The target, a chemotaxis phosphatase CheX-like domain-containing protein from Eubacteriales: MDKRLEEPYLSSTKNTIKRMVGIDIYECKDEELENGEIISYGVGSIINFTGKIKGRFMIDLEVDLACKIASKMLGRPCFNLKDRAFIAAISELSSIIAGDANTYINDTHSLDLRLATPVAYTGKSIILLTPKVISSSFLCNTASGKIKLNIGFQGGLE

The starting design, a 74-residue minibinder: KSKVKSIKIIYLGDPDEDDDEPGFHSYLVLVDYIDEDGNEKTQVFLFEGVGETKKELLKEAKKEVEKWVKRIEQ

Co-folded model of the target and the binder:
Amino acid sequence: MDKRLEEPYLSSTKNTIKRMVGIDIYECKDEELENGEIISYGVGSIINFTGKIKGRFMIDLEVDLACKIASKMLGRPCFNLKDRAFIAAISELSSIIAGDANTYINDTHSLDLRLATPVAYTGKSIILLTPKVISSSFLCNTASGKIKLNIGFQGGLE
Amino acid sequence: KSKVKSIKIIYLGDPDEDDDEPGFHSYLVLVDYIDEDGNEKTQVFLFEGVGETKKELLKEAKKEVEKWVKRIEQ
Repeated sequence: MDKRLEEPYLSSTKNTIKRMVGIDIYECKDEELENGEIISYGVGSIINFTGKIKGRFMIDLEVDLACKIASKMLGRPCFNLKDRAFIAAISELSSIIAGDANTYINDTHSLDLRLATPVAYTGKSIILLTPKVISSSFLCNTASGKIKLNIGFQGGLE
Repeated sequence: KSKVKSIKIIYLGDPDEDDDEPGFHSYLVLVDYIDEDGNEKTQVFLFEGVGETKKELLKEAKKEVEKWVKRIEQ
């Protein structure tokens, strides 16, 4: 049941990154969280969704990969993690992925999901205080760096 | 030692939600600090609650962040 939310997000991530920046994700593997923590590669974004269920999507990227993505999205080199344009690009990436995924979910499961504003971050570790949130974590590989994904929500599909 | 420069707390849900409504809520906390080597760093916290109000979760989040700040600045 919960994997039915995961698959649209995995597919959207792969398709969006390929379409927008020409980078192939060639595998994604389930990853267990240790002590409820996600160790950030250094750059990420979180976007919440609401509707018949509430939850969030998180994408976290190795710095070199994040810089390549931001540079492609902006049409110019962008390597400064504190640059507002960099932060905006990473935020927009998560919004595009979640928007595409939620469109599929709404068409398939009628959950009426709506997105909140994405928030990008740079930083090393994330501590989750979410013992009752069901989440799935994936480690994905590209030739340009690794990606962590986490999808969590208050419940499952019923 | 490390020195905290700023703390930003961001509510990730619908800003129009009632502060007193229990449910799914989350806060992102960004702590900018200077580490022992003089490098600028950001520590990221994500606090999520199910069945708590926004106010209850925020209080817990602030408490946990304060513990972390005390630890790194000692």

The site combines target strands with neighbouring loops. The binder's third strand pairs, backbone to backbone, with the target strand running from Ser125 to Leu129. All structures and binding outcomes here come from computation, not experiment. Each step mutates the binder and is compared with the reference, the best design so far, initially the starting design.

What do Phe24Leu and Gln43Thr do? Phe24, in the second strand, packs against target Lys54, Gly55, Val133 and Gln154, while Gln43, in the third, hydrogen-bonds to target Ser125.

Prediction: A large loss. Leu24 retains only target Gln154, and Thr43 hardly reaches Ser125. Both smaller side chains probably fall short of their partners.

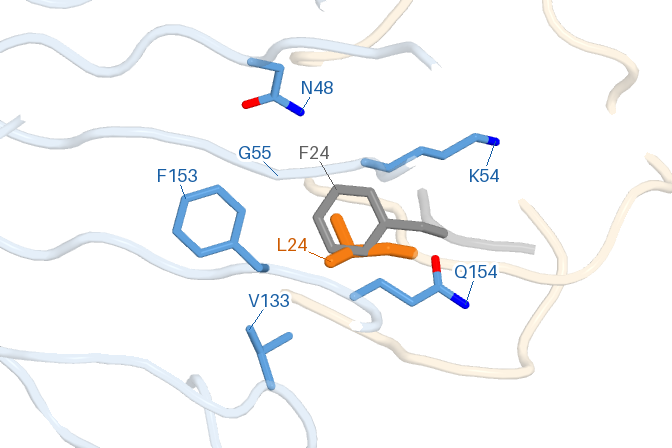
Phe24Leu near target Lys54, Gly55, Val133 and Gln154, with the old side chain gray, the new one orange and target residues blue. Only one of the repeated predictions is pictured each time, with dashes for its possible hydrogen bonds; the text follows the consensus of the predictions, so the two can differ.

How do Glu17Ala and Val44Phe fare? Loop residue Glu17 forms a salt bridge with target Lys54. Val44 packs against target Tyr121 and Ile126 and shares a backbone hydrogen bond with Ser125.

Prediction: The pair ranks worse. The salt bridge disappears, and Phe44 touches target Tyr121, Thr122 and Ser125 without the backbone bond. Its ring may hold the strands apart.

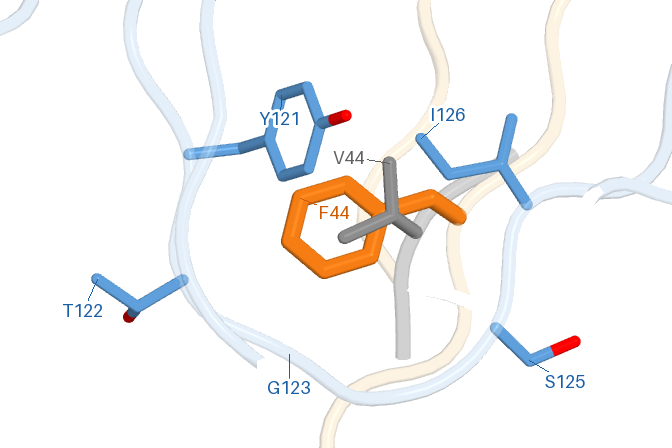
Val44Phe beside target Tyr121, Thr122, Ser125 and Ile126.

What follows from Asp14Phe, in a loop, and Gly23Asp, in the second strand? Neither original residue has a steady target contact.

Prediction: A gain, giving a new reference. Phe14 lies against target Thr50, Arg114, Leu115 and Ala116, while Asp23 forms a salt bridge with target Lys54. Added packing, charge pairing or both could explain it.

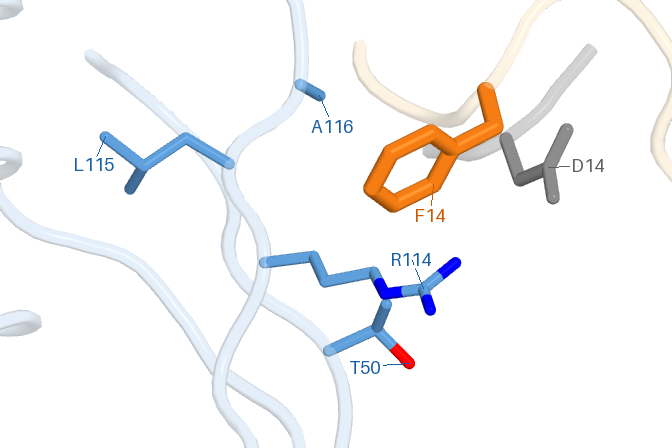
Asp14Phe with target Thr50, Arg114, Leu115 and Ala116.

What about Glu21Asp and Phe45Ile? Loop residue Glu21 makes no lasting target contact, and Phe45 rests on target Ile127.

Prediction: The mutations are harmless but are not kept. Asp21 stays unengaged and Ile45 packs against target Leu128, so one hydrophobic contact seems to replace another.

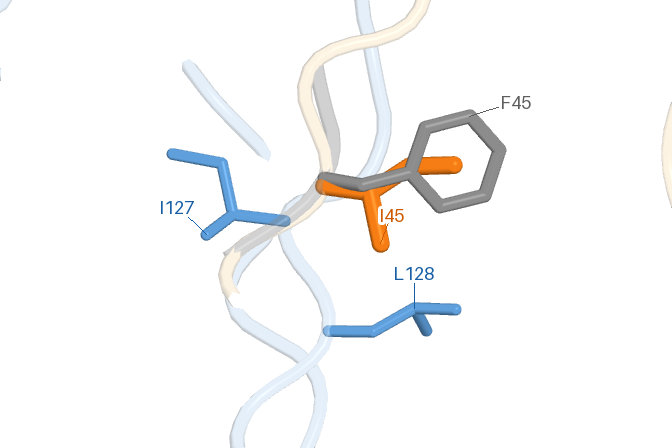
Phe45Ile near target Ile127 and Leu128.

How does the complex respond to Glu17Ile, Lys41Glu and Thr42Ser? In the reference, Glu17 and Lys41 lack steady target contacts, and Thr42 grazes target Thr122, Gly123 and Lys124.

Prediction: Together they stabilize the complex and are carried forward. Ser42 makes a backbone hydrogen bond with target Lys124, which Glu41 brushes, while Ile17 stays free. Binder Asp16 gains a salt bridge with target Arg114, and Phe14 packs more widely. Longer strand pairing may contribute, though no mutation is isolated.

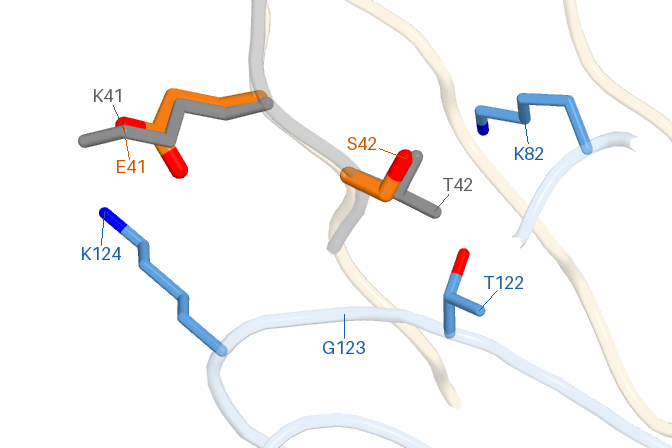
Thr42Ser and Lys41Glu with target Lys82, Thr122, Gly123 and Lys124.

What happens with Phe14Leu and Asp23Gly? Phe14 now covers target Asn48 to Thr50 and Arg114 to Ala116, and Asp23 pairs with target Lys54.

Prediction: The design ranks about level, and the reference stays. Leu14 touches only target Ala116 and the Lys54 salt bridge vanishes, while binder Leu12 and Leu46 pick up packing. Those gains may compensate, but the contacts do not clearly explain the tie.

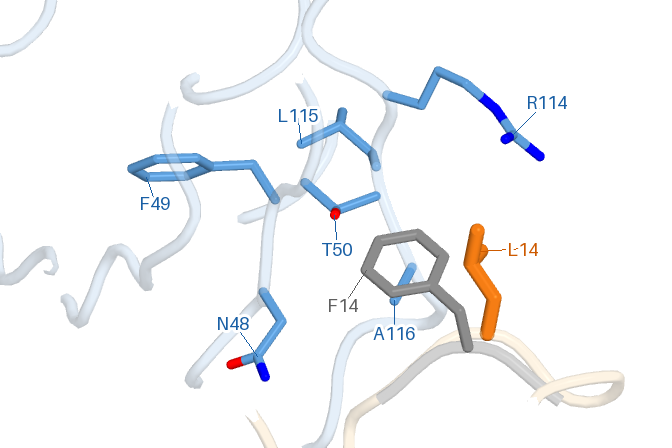
Phe14Leu near target Asn48 to Thr50 and Arg114 to Ala116.

What is the effect of Asp23Glu and Glu41Arg? Asp23 holds the salt bridge to target Lys54, and Glu41 lightly touches target Lys124.

Prediction: The combination is harmful. Glu23 preserves the bridge, but Arg41 leaves the target, and binder Val44 and Phe47 lose some packing. Repulsion from target Lys124 is a plausible cause.

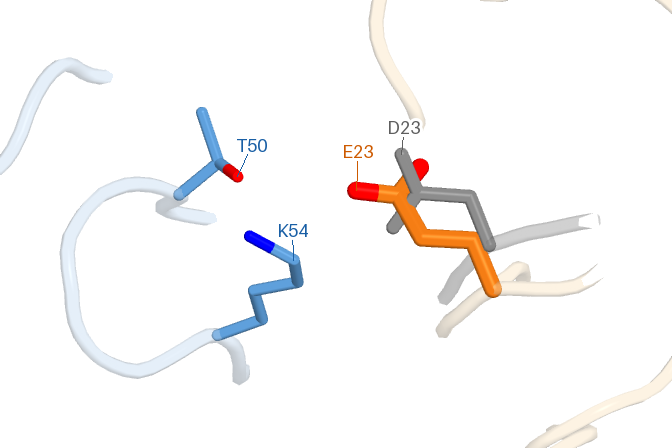
Asp23Glu beside target Thr50 and Lys54.

Where do Ile10Tyr and Glu48Ser lead? Ile10, in the first strand, packs against target Val119. Glu48, in the third, forms a salt bridge with target Arg56, packs against Thr130 and Val133, and pairs with the Leu129 backbone.

Prediction: A loss. Tyr10 has no steady contact, and Ser48 keeps the backbone bond and target Thr130 but loses Arg56 and Val133. Serine is probably too short, and tyrosine may fit poorly.

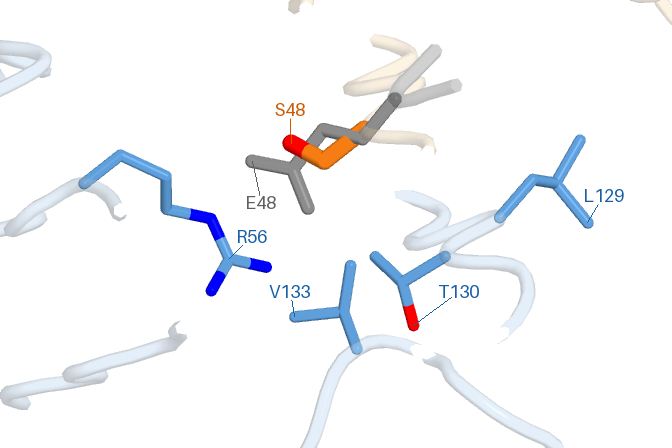
Glu48Ser with target Arg56, Leu129, Thr130 and Val133.

What comes of His25Asn and Glu52Met? They sit in the second and third strands, and neither original residue steadily touches the target.

Prediction: The design ranks better and becomes the reference. The new residues make no steady contact either, so the interface offers no explanation. An effect on the binder's own fold is possible.

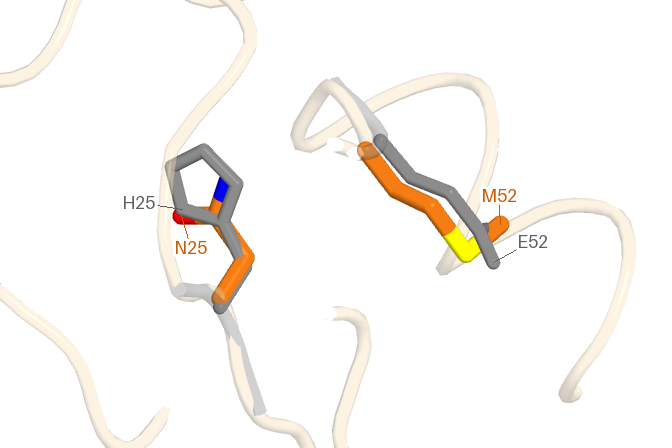
Glu52Met and His25Asn, with no target residue close enough to draw.

How do Val44Thr and Leu46Phe perform? Val44 packs against target Tyr121 and Ile126, and Leu46 against target Ile46, Leu128 and Thr130. Between them, they bond to the backbone of target Ser125, Ile127 and Leu129.

Prediction: They strongly destabilize the complex. Thr44 keeps only target Tyr121, Phe46 touches target Ile46 and Arg56, and both lose their backbone bonds. Polarity at 44 or bulk at 46 probably disrupts the pairing.

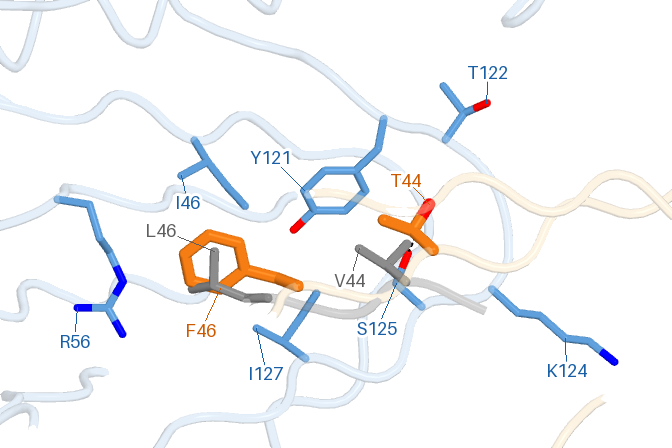
Leu46Phe and Val44Thr among target Ile46, Arg56, Tyr121, Ser125 and Ile127.

What do Ile10Leu, Gln43His and Leu46Tyr bring? Ile10 touches target Val119, Gln43 bonds to target Ser125 and rests on Ile127, and Leu46 packs and pairs along target Ile127 to Thr130.

Prediction: The design ranks far worse. Leu10 only skims target Val119, His43 keeps a hydrogen bond to Ser125, and Tyr46 loses the backbone bond to Leu129. Binder Val44 also loses its bond to target Ile127, again suggesting that a ring at 46 strains the pairing.

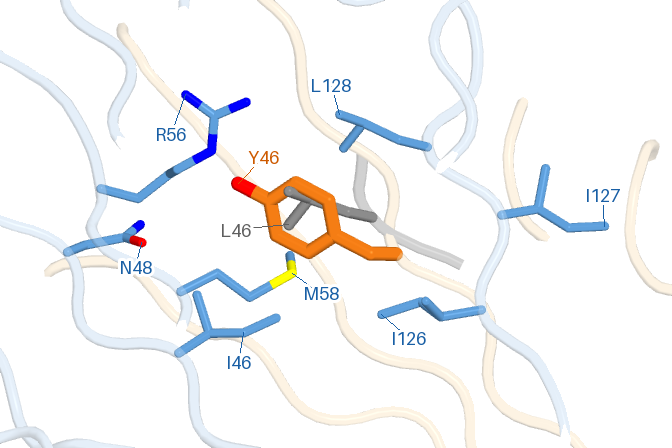
Leu46Tyr near target Ile46, Arg56, Ile127 and Leu128.

What results from Phe14Val, Phe47Trp and Glu48Asp? Phe14 covers the target loops around Thr50 and Ala116, Phe47 packs against target Leu129, and Glu48 engages target Arg56 and the Leu129 backbone.

Prediction: The trio is very harmful. Val14 covers less, Trp47 leaves target Leu129, and Asp48 retains the salt bridge but loses the backbone bond. Binder Gln43 also releases target Ser125, so the strand has probably shifted.

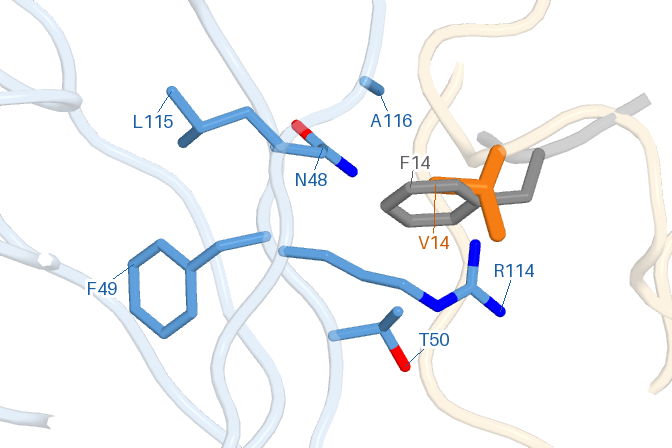
Phe14Val with target Phe49, Thr50, Arg114, Leu115 and Ala116.

How does Ile10Tyr fare alongside Gln43His? Ile10 rests on target Val119, and Gln43 bonds to both the side chain and backbone of target Ser125.

Prediction: The pair destabilizes the complex. Tyr10 reaches target Val119 this time, but His43 merely packs against Ser125, and binder Val44 loses its backbone bond there. Histidine may be unable to reproduce glutamine's hydrogen-bond geometry.

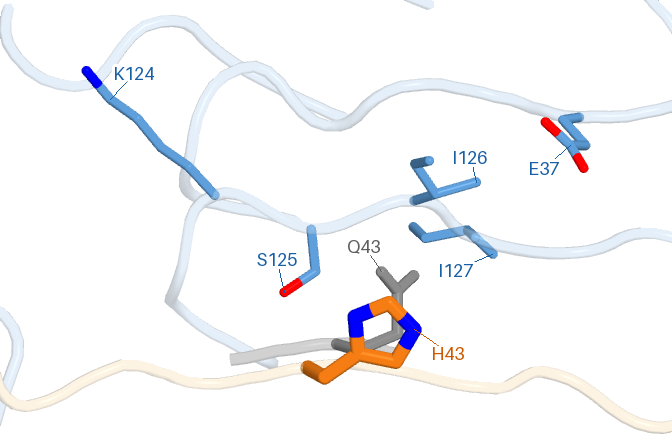
Gln43His beside target Lys124, Ser125, Ile126 and Ile127.

What changes with Phe24Asn and Glu48Tyr? Phe24 spans target Lys54, Gly55, Val133 and Gln154, near Glu48's salt bridge with target Arg56.

Prediction: The loss is large. Asn24 hydrogen-bonds to target Gln154 but gives up Gly55 and Val133. Tyr48 bonds to the target Gly55 backbone and has no salt bridge. The new bonds apparently cannot make up for what is lost.

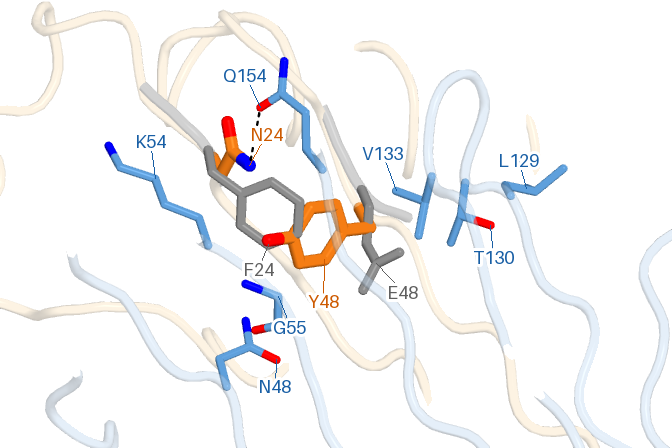
Glu48Tyr and Phe24Asn near target Lys54, Gly55, Arg56, Val133 and Gln154.

What about Asp23Trp with Val50Asn? Asp23 pairs with target Lys54, and Val50, in the third strand, packs against target Lys132 and Gln154.

Prediction: This design ranks worse. Trp23 leans on target Lys54 without a charge pair, and Asn50 scarcely touches Lys132 and Gln154. Since glycine at 23 was tolerated in another combination, tryptophan's bulk or the weaker packing at 50 may matter more than charge.

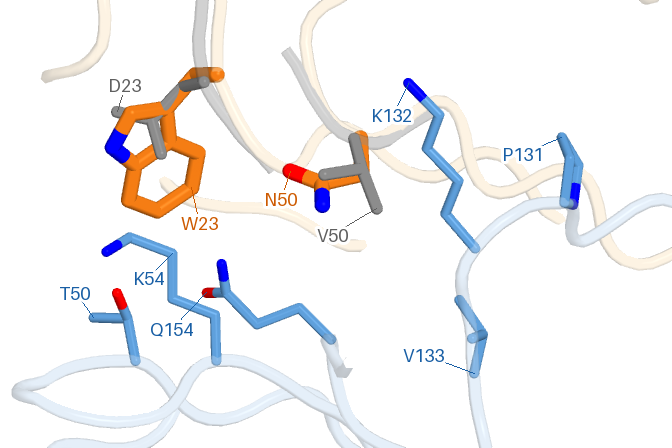
Val50Asn and Asp23Trp with target Lys54, Lys132 and Gln154.

What do Tyr33Lys and Leu46Gln do? Tyr33, in the second strand, grazes target Lys124. Leu46 packs against target Ile46, Leu128 and Thr130 and pairs with Ile127 and Leu129.

Prediction: They are strongly harmful. Lys33 makes no steady contact, Gln46 keeps only target Ile46, and binder Gln43 loses its bonds to target Ser125. A polar amide probably suits this hydrophobic patch poorly.

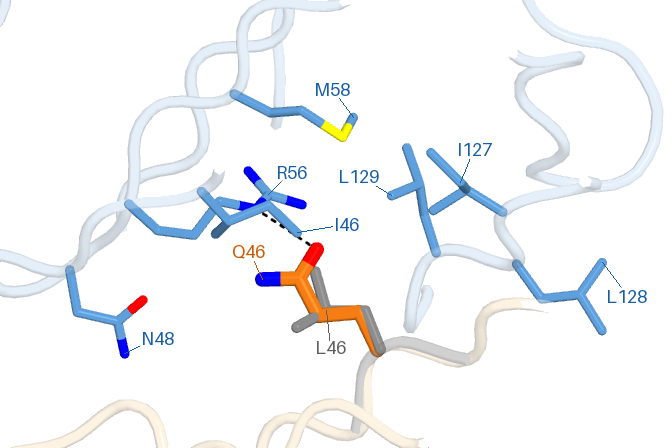
Leu46Gln among target Ile46, Ile127, Leu128 and Leu129.

How do Leu30Met and Glu48Gln compare? Leu30, in the second strand, brushes target Tyr121, while Glu48 pairs with target Arg56 and the Leu129 backbone.

Prediction: The change is harmless, and the reference stands. Met30 packs against target Tyr121. Gln48 keeps the backbone bond and hydrogen-bonds to target Asn48 and Arg56. Length and hydrogen bonding may matter more than charge at 48, although Met30 could be compensating.

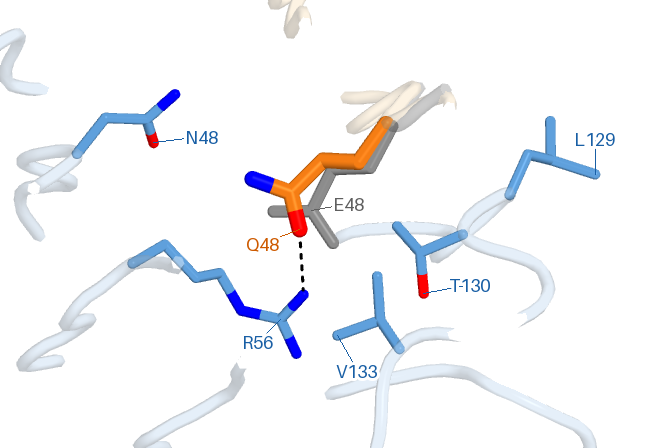
Glu48Gln with target Asn48, Arg56, Leu129 and Thr130.

The best design carries Asp14Phe, Glu17Ile, Gly23Asp, His25Asn, Lys41Glu, Thr42Ser and Glu52Met. It ranks far better than the start, with a confidently predicted interface.

Its sequence: KSKVKSIKIIYLGFPDIDDDEPDFNSYLVLVDYIDEDGNEESQVFLFEGVGMTKKELLKEAKKEVEKWVKRIEQ

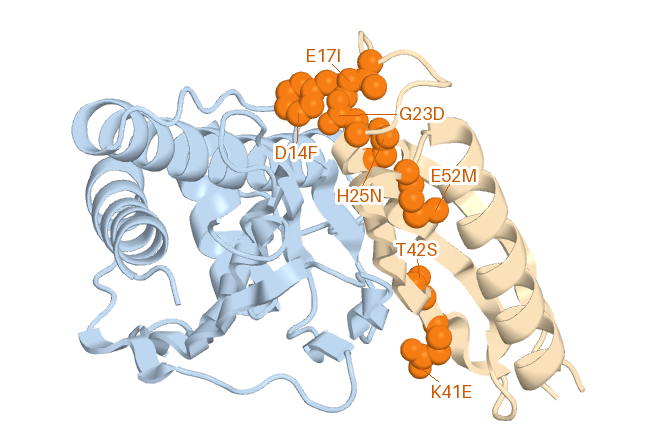
The final complex, with the target pale blue, the binder pale orange and side chains that differ from the start as orange spheres.

The predictions favor a binder strand that pairs with the target from Lys124 to Leu129, through binder positions 42, 44, 46 and 48. Although mutations were always tested in groups, the pattern supports compact hydrophobic residues at 44 and 46, glutamine at 43 for target Ser125, and glutamate or glutamine at 48 for target Arg56. Around that strand, they favor Phe24 over target Gly55 and Val133, Ile10 on target Val119, Phe47 on target Leu129 and Val50 by target Lys132. Phe14 and Asp23 add contacts but appear replaceable.

The changes to avoid, by these predictions, are rings or polar side chains at 44 and 46, smaller residues at 24, short or aromatic ones at 48, and probably arginine at 41, near target Lys124.